The target is a head-tail adaptor protein.

Target sequence: MDAGKLDTRVEVRRLTKTADTYGGYTSTTATASTIWAYKRETSGDISQENGKRRRELDIELIVRQKTADTILNTDLLKIENVSGEYRINGKFESDYKYFTTIKATKID

Starting binder: SFEELARAVVEASRESPRAFYRALMALYFFYFENIPGRLDPRRAKRVEKLLMRVYDYGEELKAEREKGGSEEAIERLAEEIRRLLREAVELINQ

A model of the two together, with the target as the first chain:
Amino acid sequence: MDAGKLDTRVEVRRLTKTADTYGGYTSTTATASTIWAYKRETSGDISQENGKRRRELDIELIVRQKTADTILNTDLLKIENVSGEYRINGKFESDYKYFTTIKATKID
Amino acid sequence: SFEELARAVVEASRESPRAFYRALMALYFFYFENIPGRLDPRRAKRVEKLLMRVYDYGEELKAEREKGGSEEAIERLAEEIRRLLREAVELINQ
Repeated sequence: MDAGKLDTRVEVRRLTKTADTYGGYTSTTATASTIWAYKRETSGDISQENGKRRRELDIELIVRQKTADTILNTDLLKIENVSGEYRINGKFESDYKYFTTIKATKID
Repeated sequence: SFEELARAVVEASRESPRAFYRALMALYFFYFENIPGRLDPRRAKRVEKLLMRVYDYGEELKAEREKGGSEEAIERLAEEIRRLLREAVELINQ
């Protein structure tokens, strides 16, 4: 049974607004940090095919607590070798002491 | 075993940040899934502190590599990791 990916590289993407020379704003998304996480997929009780699709939509990332503290709930996550970006649903205590579980859902 | 995973962490500390993190997470999860219930609470707490210090030294390794640190600096940090893990193994095996 695959327990997940222990060496998942995650790019934390942060929206910033920069004033332009015309009195408006330019909004950009930039890399705030790149972190290591243990990616754990949502338990799939559905068929193998449905379980695979759900694994991509809803994920859990287990990261060091102090790393999680640097991540804003409004940040987006780009996961290595996974298309698209994820929004953060919340940060929760992990079953593993000193770690935080970040739950995230893929953006349409 | 915990001892084999600990050796893998030490080896990985000399290889790359990805190898180190993968090895350390495997060690950490193996410990929490298989070991604390076999130890008295004081020993378990001591082992946990050692494992977290290893994690912190791993962050120093990453920082050292990012600034182009010397092979000597990397080896010094890896040796500290080795010492911490040997102590953890000894506590587990008492």

All structures and binding effects described here are computed, not measured.

## Variant 1: Y21→H

Binder Y21, on helix 2, rests against target L6, W36 and A37. What does Y21→H do to the strength of the complex?

Result: Nothing notable is predicted, so the starting design remains the parent sequence, the best so far. Histidine keeps only W36, and binder R18 loses its salt bridge to target D7. New contacts, including a hydrogen bond from binder E48 to target Y98, may compensate.

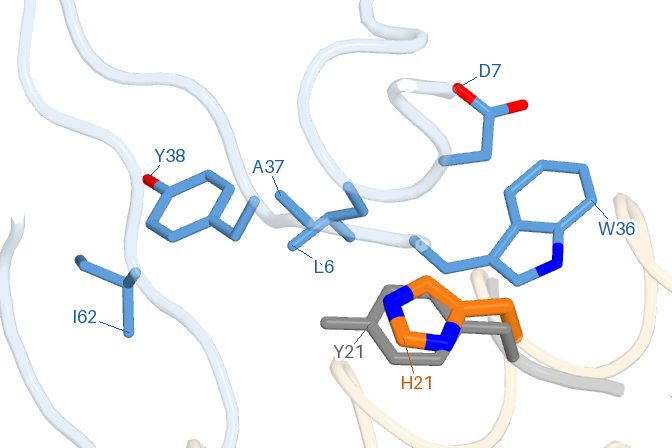
Y21→H near target L6, W36 and A37, with the old side chain gray, the new one orange and target residues blue. The close-ups each come from a single predicted structure, whose polar contacts are dashed; the discussion ignores those that don't recur across predictions.

## Variant 2: Y21→F + F29→D

Further along helix 2 from Y21, binder F29 touches target L6, Y38 and Y96. How should Y21→F + F29→D compare with the parent sequence?

Result: Likely much impaired, with no reliable placement on the target. Burying aspartate among hydrophobic side chains could be costly, but the two substitutions cannot be separated.

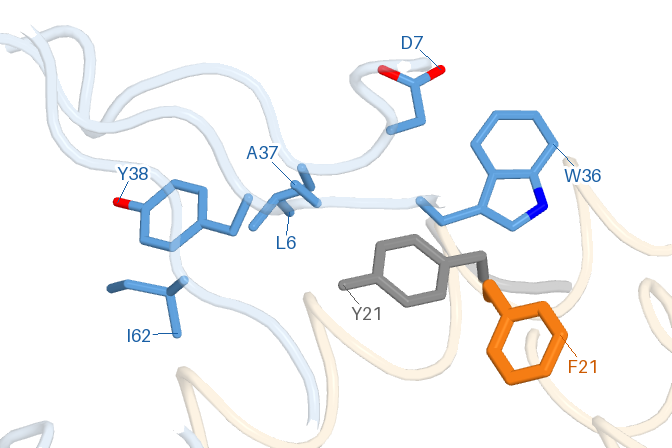
Y21→F laid onto the earlier pose, near target L6, W36 and A37.

## Variant 3: F29→L + E33→L

Binder F29 and E33 both meet target Y96, the latter through a hydrogen bond. Is F29→L + E33→L bad news for binding?

Result: Neither good nor bad, by prediction, and the pair is not kept. Leucine 29 retains target Y38 and Y96 but loses L6, while leucine 33 leans on Y96. Nonpolar contact may offset the missing hydrogen bond.

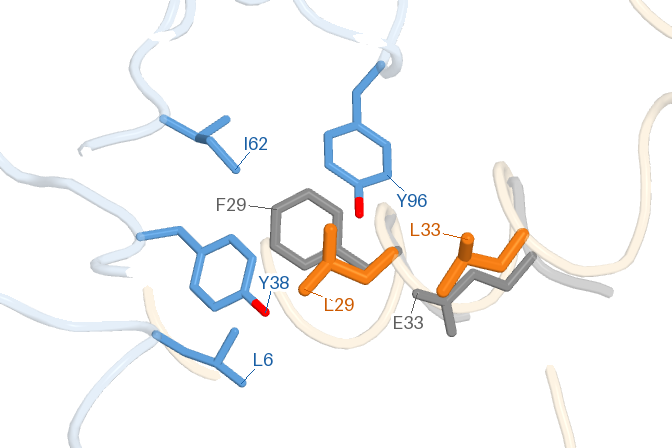
F29→L + E33→L beside target L6, Y38 and Y96.

## Variant 4: D56→W

Binder D56, on helix 3, forms salt bridges with target R64 and K66. Does D56→W do anything to binding?

Result: Yes, predicted binding weakens greatly, and the binder's position becomes uncertain. A bulky, neutral ring probably makes a poor partner for this positive patch.

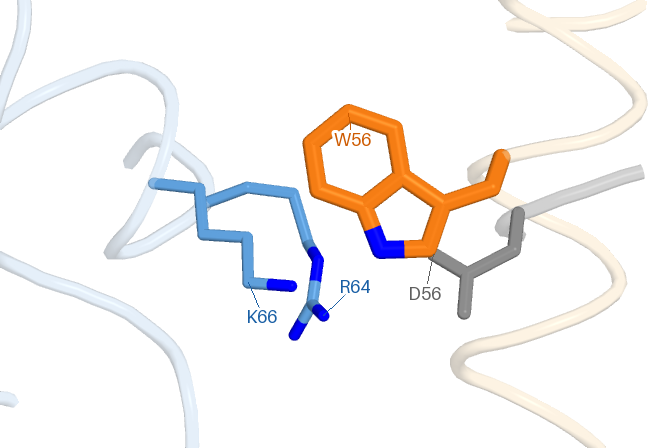
D56→W beside target R64 and K66.

## Variant 5: Y21→L

Binder Y21 lays its ring against target L6, W36 and A37. Is Y21→L better, worse or a tie?

Result: Worse in the prediction, with no dependable binding arrangement. Since histidine is tolerated, the site may prefer a flat ring with a polar group to a branched hydrocarbon.

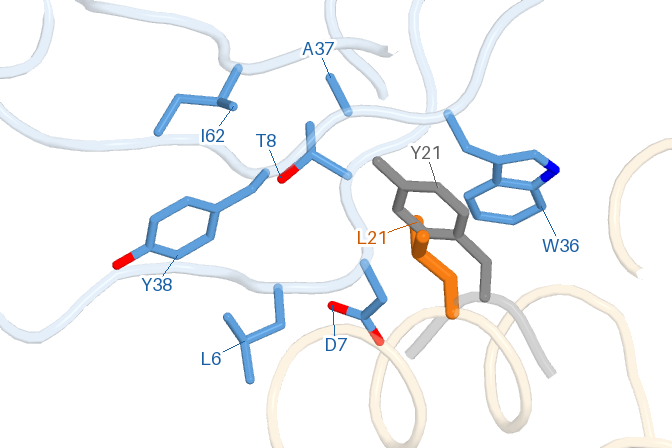
Y21→L near target L6, W36 and A37.

## Variant 6: R18→V

Binder R18, on helix 2, forms salt bridges with target D7 and E80, hydrogen-bonds to the D7 backbone and lies against W36. What does R18→V do to the complex?

Result: It is predicted to weaken it severely, leaving no clear docking position. Valine presumably lacks both the reach and the charge to engage the acidic residues.

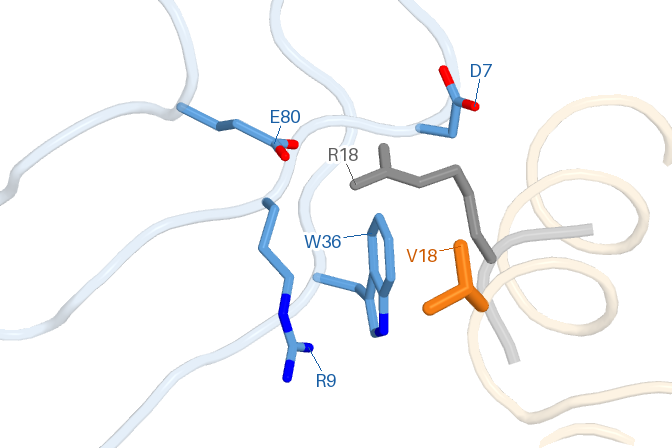
R18→V near target D7, W36 and E80.

## Variant 7: R18→A + Y28→N

Binder R18 engages target D7, W36 and E80, while binder Y28 touches target F99. What should we expect from R18→A + Y28→N?

Result: Binding is likely much impaired, and no trustworthy complex emerges. Losing arginine could suffice, so this says little about asparagine 28.

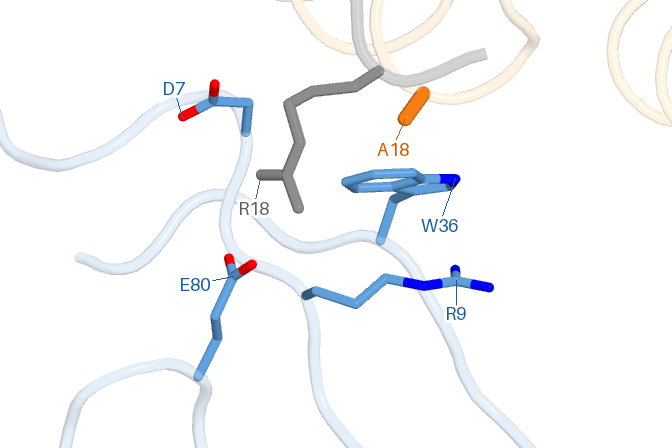
R18→A laid onto the earlier pose, near target D7, W36 and E80.

## Variant 8: R18→I

Besides pairing with acids, binder R18 rests against target W36. Is R18→I bad news?

Result: Yes, very bad news for predicted binding, with the placement unresolved. A somewhat larger hydrophobic group than valine apparently cannot replace arginine's polar interactions either.

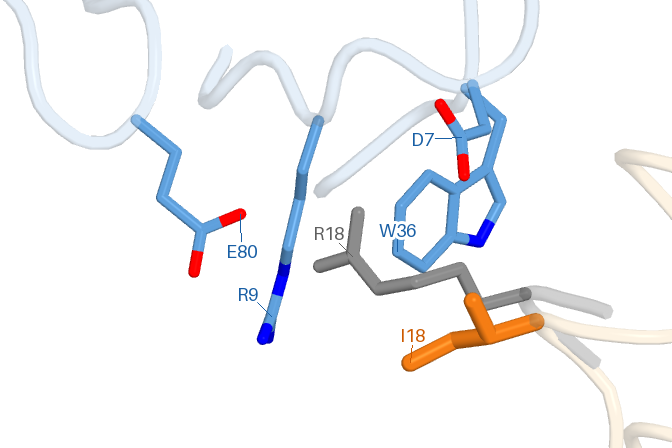
R18→I near target D7, W36 and E80.

## Variant 9: M52→E

Binder M52, on helix 3, contacts target Y98. Does M52→E affect binding at all?

Result: Not really, it is predicted to be neutral and is not kept. Glutamate retains Y98 and adds a salt bridge to target R64, while binder Y21 loses target A37. The cost of drawing a charge out of water may cancel the gain.

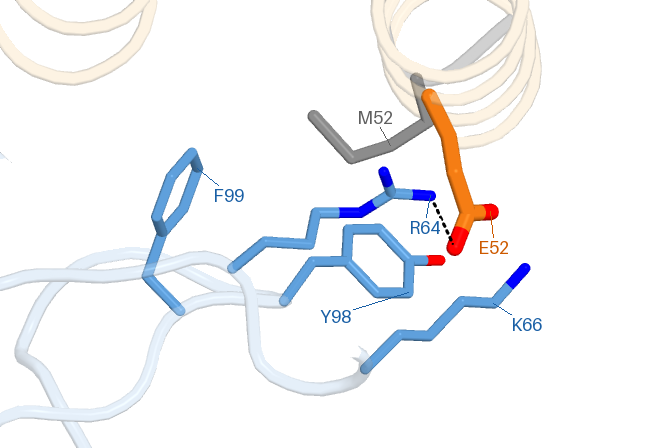
M52→E beside target R64 and Y98.

## Variant 10: R18→N

Binder R18 offers target D7 and E80 both charge and hydrogen-bond donors. Is R18→N better, worse or a tie?

Result: Far worse by prediction, without a credible bound position. Asparagine can donate hydrogen bonds but is short and neutral, suggesting that polarity alone is insufficient.

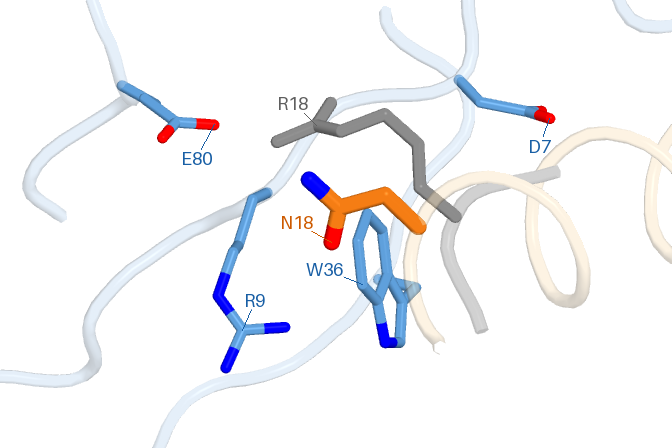
R18→N near target D7, W36 and E80.

## Variant 11: Y55→M

Binder Y55, on helix 3, leans on target R64. What does Y55→M do to the strength of the complex?

Result: It strengthens the modelled complex, and this variant becomes the parent sequence. Methionine keeps R64 and reaches target F99, which binder F29 now also touches. Binder E48 gains a hydrogen bond to target Y98. A flexible side chain may let both helices settle more closely around F99.

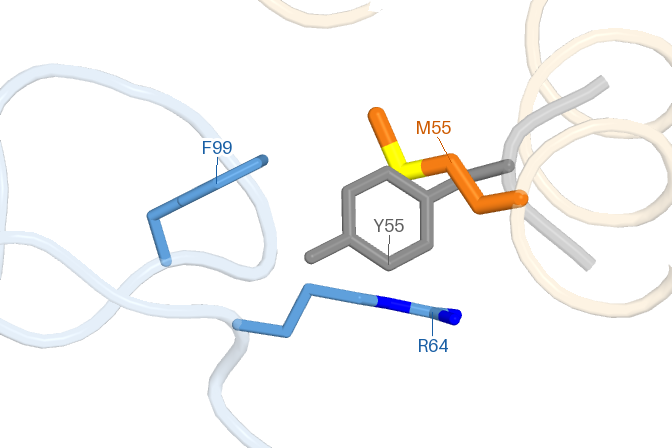
Y55→M beside target R64 and F99.

## Variant 12: R18→N + F29→Y

Binder R18 holds target D7 and E80, and binder F29 now meets target L6, Y38, Y96 and F99. How should R18→N + F29→Y compare with the parent sequence?

Result: Likely much impaired, with no convincing placement. R18→N was already damaging alone, so tyrosine's own effect remains unknown.

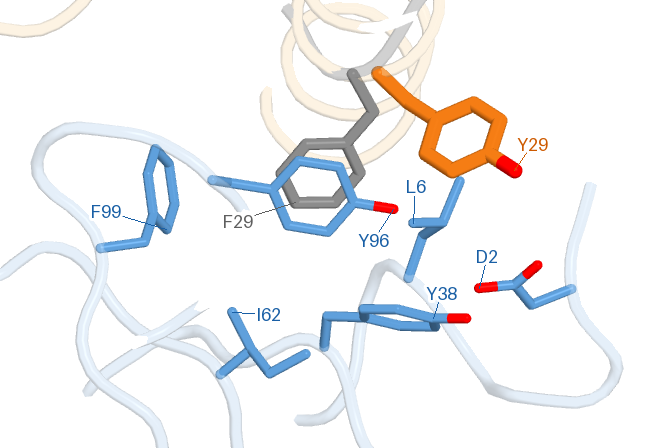
F29→Y laid onto the earlier pose, near target L6, Y38, Y96 and F99.

## Variant 13: A26→P + D56→N

Binder A26, within helix 2, only grazes target L6, while binder D56 pairs with target R64 and K66. Is A26→P + D56→N bad news?

Result: Yes, predicted binding falls sharply and the docking is uncertain. Proline may distort the helix, and asparagine removes the charge needed for salt bridges. Either could be responsible.

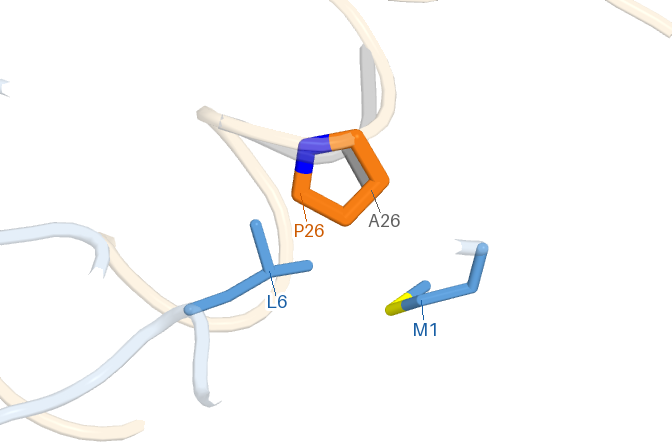
A26→P laid onto the earlier pose, near target M1 and L6.

## Variant 14: F32→L

Binder F32, on helix 2, lies against target K97. Does F32→L change binding?

Result: Yes, it is expected to weaken it. Leucine contacts target Y96 instead, and binder E33 loses its hydrogen bond there. Binder F29 also loses target F99. The broader phenylalanine ring may help seat the helix against this loop.

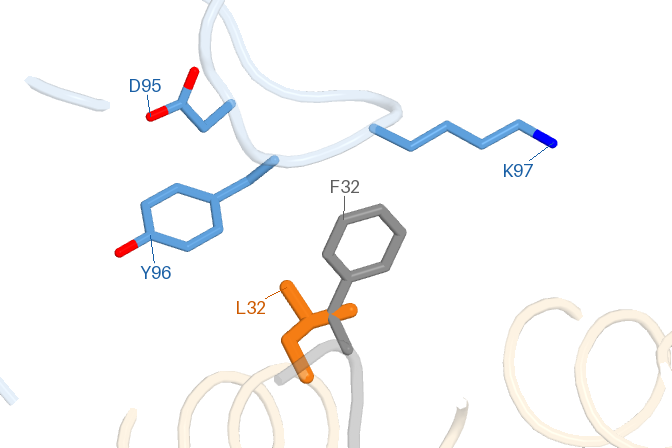
F32→L beside target Y96 and K97.

## Variant 15: Y21→H

With M55 in the parent sequence, binder Y21 touches target L6, W36 and A37 and hydrogen-bonds to the W36 backbone. Is Y21→H now better, worse or a tie?

Result: Better in the prediction, making this the new parent sequence. Histidine stays against W36 and hydrogen-bonds to the L6 backbone. Binder E66 gains a hydrogen bond to target W36, although binder R18 again loses its salt bridge to target D7. These new bonds, not seen in variant 1, may explain the gain, which seems to depend on the rest of the binder.

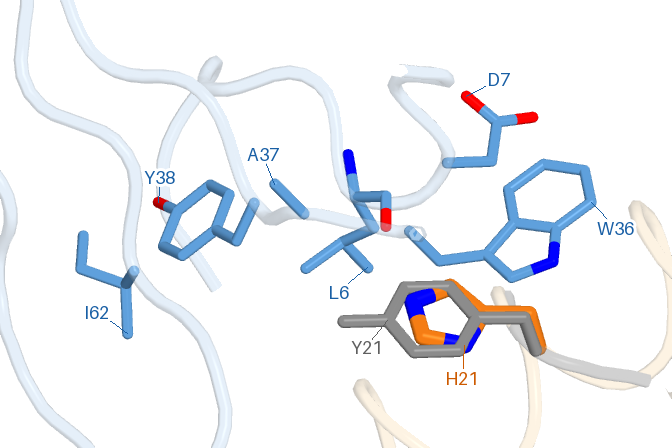
Y21→H near target L6, D7 and W36.

## Variant 16: Y28→M + F29→I

Binder Y28 touches target F99 and hydrogen-bonds to the K97 backbone. Binder F29 meets target M1, L6, Y38, Y96 and F99. What does Y28→M + F29→I do to the complex?

Result: It is predicted to strengthen it, and both substitutions enter the parent sequence. Methionine keeps F99 without the hydrogen bond, and isoleucine keeps M1, Y38 and Y96. Binder P17, H21 and M25 gain target W36, A37 and Y38, respectively. Slimmer side chains may let helix 2 fit more closely, though neither earns the credit alone.

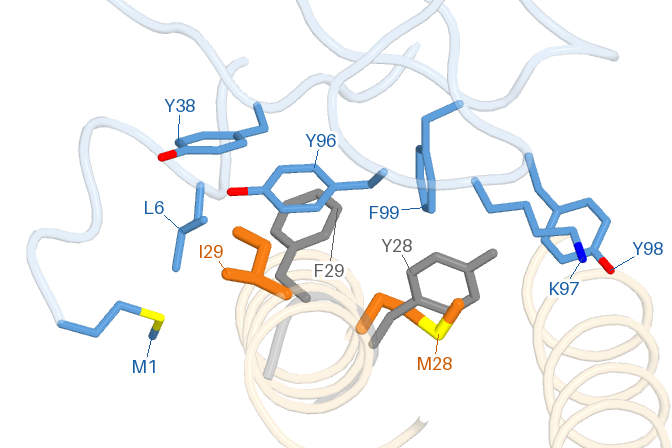
Y28→M + F29→I among target M1, Y38, Y96 and F99.

## Variant 17: R22→H + E48→A

Binder R22 touches target L6 and forms a salt bridge with D7. Binder E48 pairs with target K97 and hydrogen-bonds to Y98. What should we expect from R22→H + E48→A?

Result: Binding is likely much impaired. Histidine still touches L6 and D7, and alanine touches Y98, but the salt bridges and hydrogen bond disappear. Those losses probably matter, in unknown proportions.

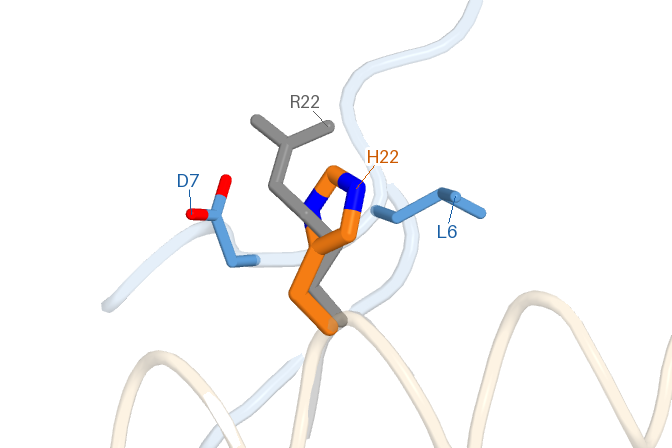
R22→H beside target L6 and D7.

## Variant 18: M28→F

Binder M28 rests against target F99. Is M28→F bad news?

Result: Yes, predicted binding declines. Phenylalanine still touches F99, but binder H21 loses target A37 and binder F32 loses target Y98. The rigid ring may nudge the helix out of its closer fit.

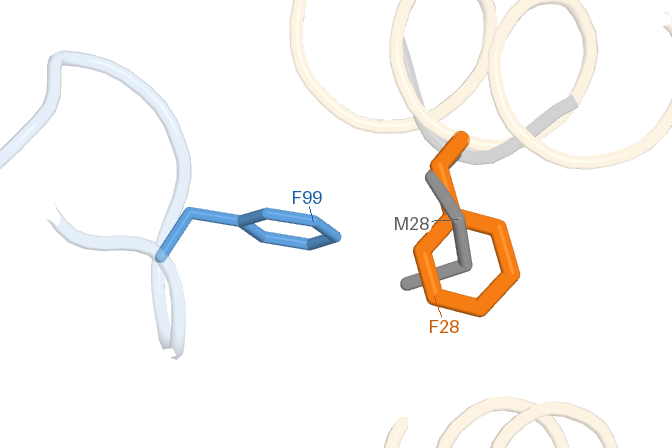
M28→F beside target F99.

## Variant 19: S16→G + M28→Q

Binder S16 sits in a loop without steady target contact, while binder M28 meets target F99. Does S16→G + M28→Q do anything to binding?

Result: Yes, it weakens modelled binding. Glycine makes no steady contact and glutamine keeps F99, but binder P17 loses target W36 and binder F32 loses target Y98. A looser loop, a polar group beside F99, or both could be responsible.

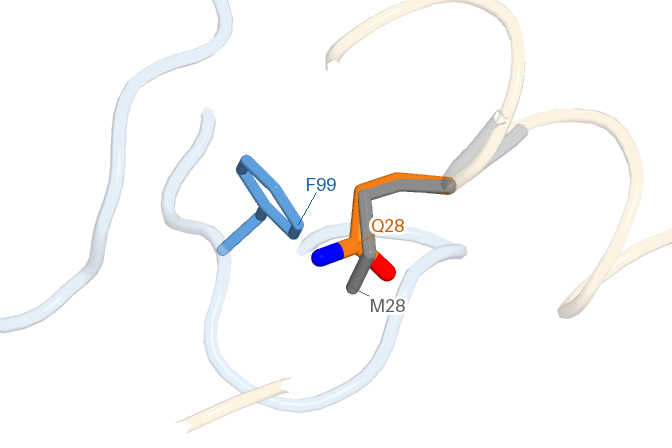
M28→Q beside target F99.

## What the target wants

The best design is variant 16, which carries Y21→H + Y28→M + F29→I + Y55→M and is predicted to bind far better than the starting binder.

Final binder: SFEELARAVVEASRESPRAFHRALMALMIFYFENIPGRLDPRRAKRVEKLLMRVMDYGEELKAEREKGGSEEAIERLAEEIRRLLREAVELINQ

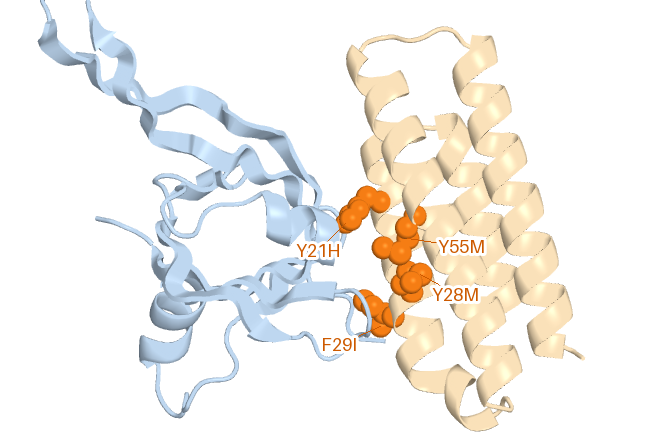
The final complex, with the target pale blue, the binder pale orange and side chains that differ from the start as orange spheres.

The predictions favor hydrophobic contact supported by charge pairs. Binder position 18 wants arginine facing target D7 and E80, and position 56 favors aspartate beside target R64 and K66. Binder R22 and E48, paired with target D7 and K97, are worth keeping, though they were only changed together.

Around target F99, the predictions favor flexible methionines at binder positions 28 and 55, with isoleucine at 29 against target Y38 and Y96. Binder position 21 suits a polar ring beside target W36, preferably histidine once M55 is present, and position 32 favors phenylalanine along target Y96 to Y98. Binder positions 33 and 52 appear more forgiving.

The predictions argue against short, neutral side chains at binder position 18, tryptophan at 56, leucine at 21 or 32, and phenylalanine at 28. Aspartate at 29 and proline within helix 2 are also suspect, although neither was tested alone.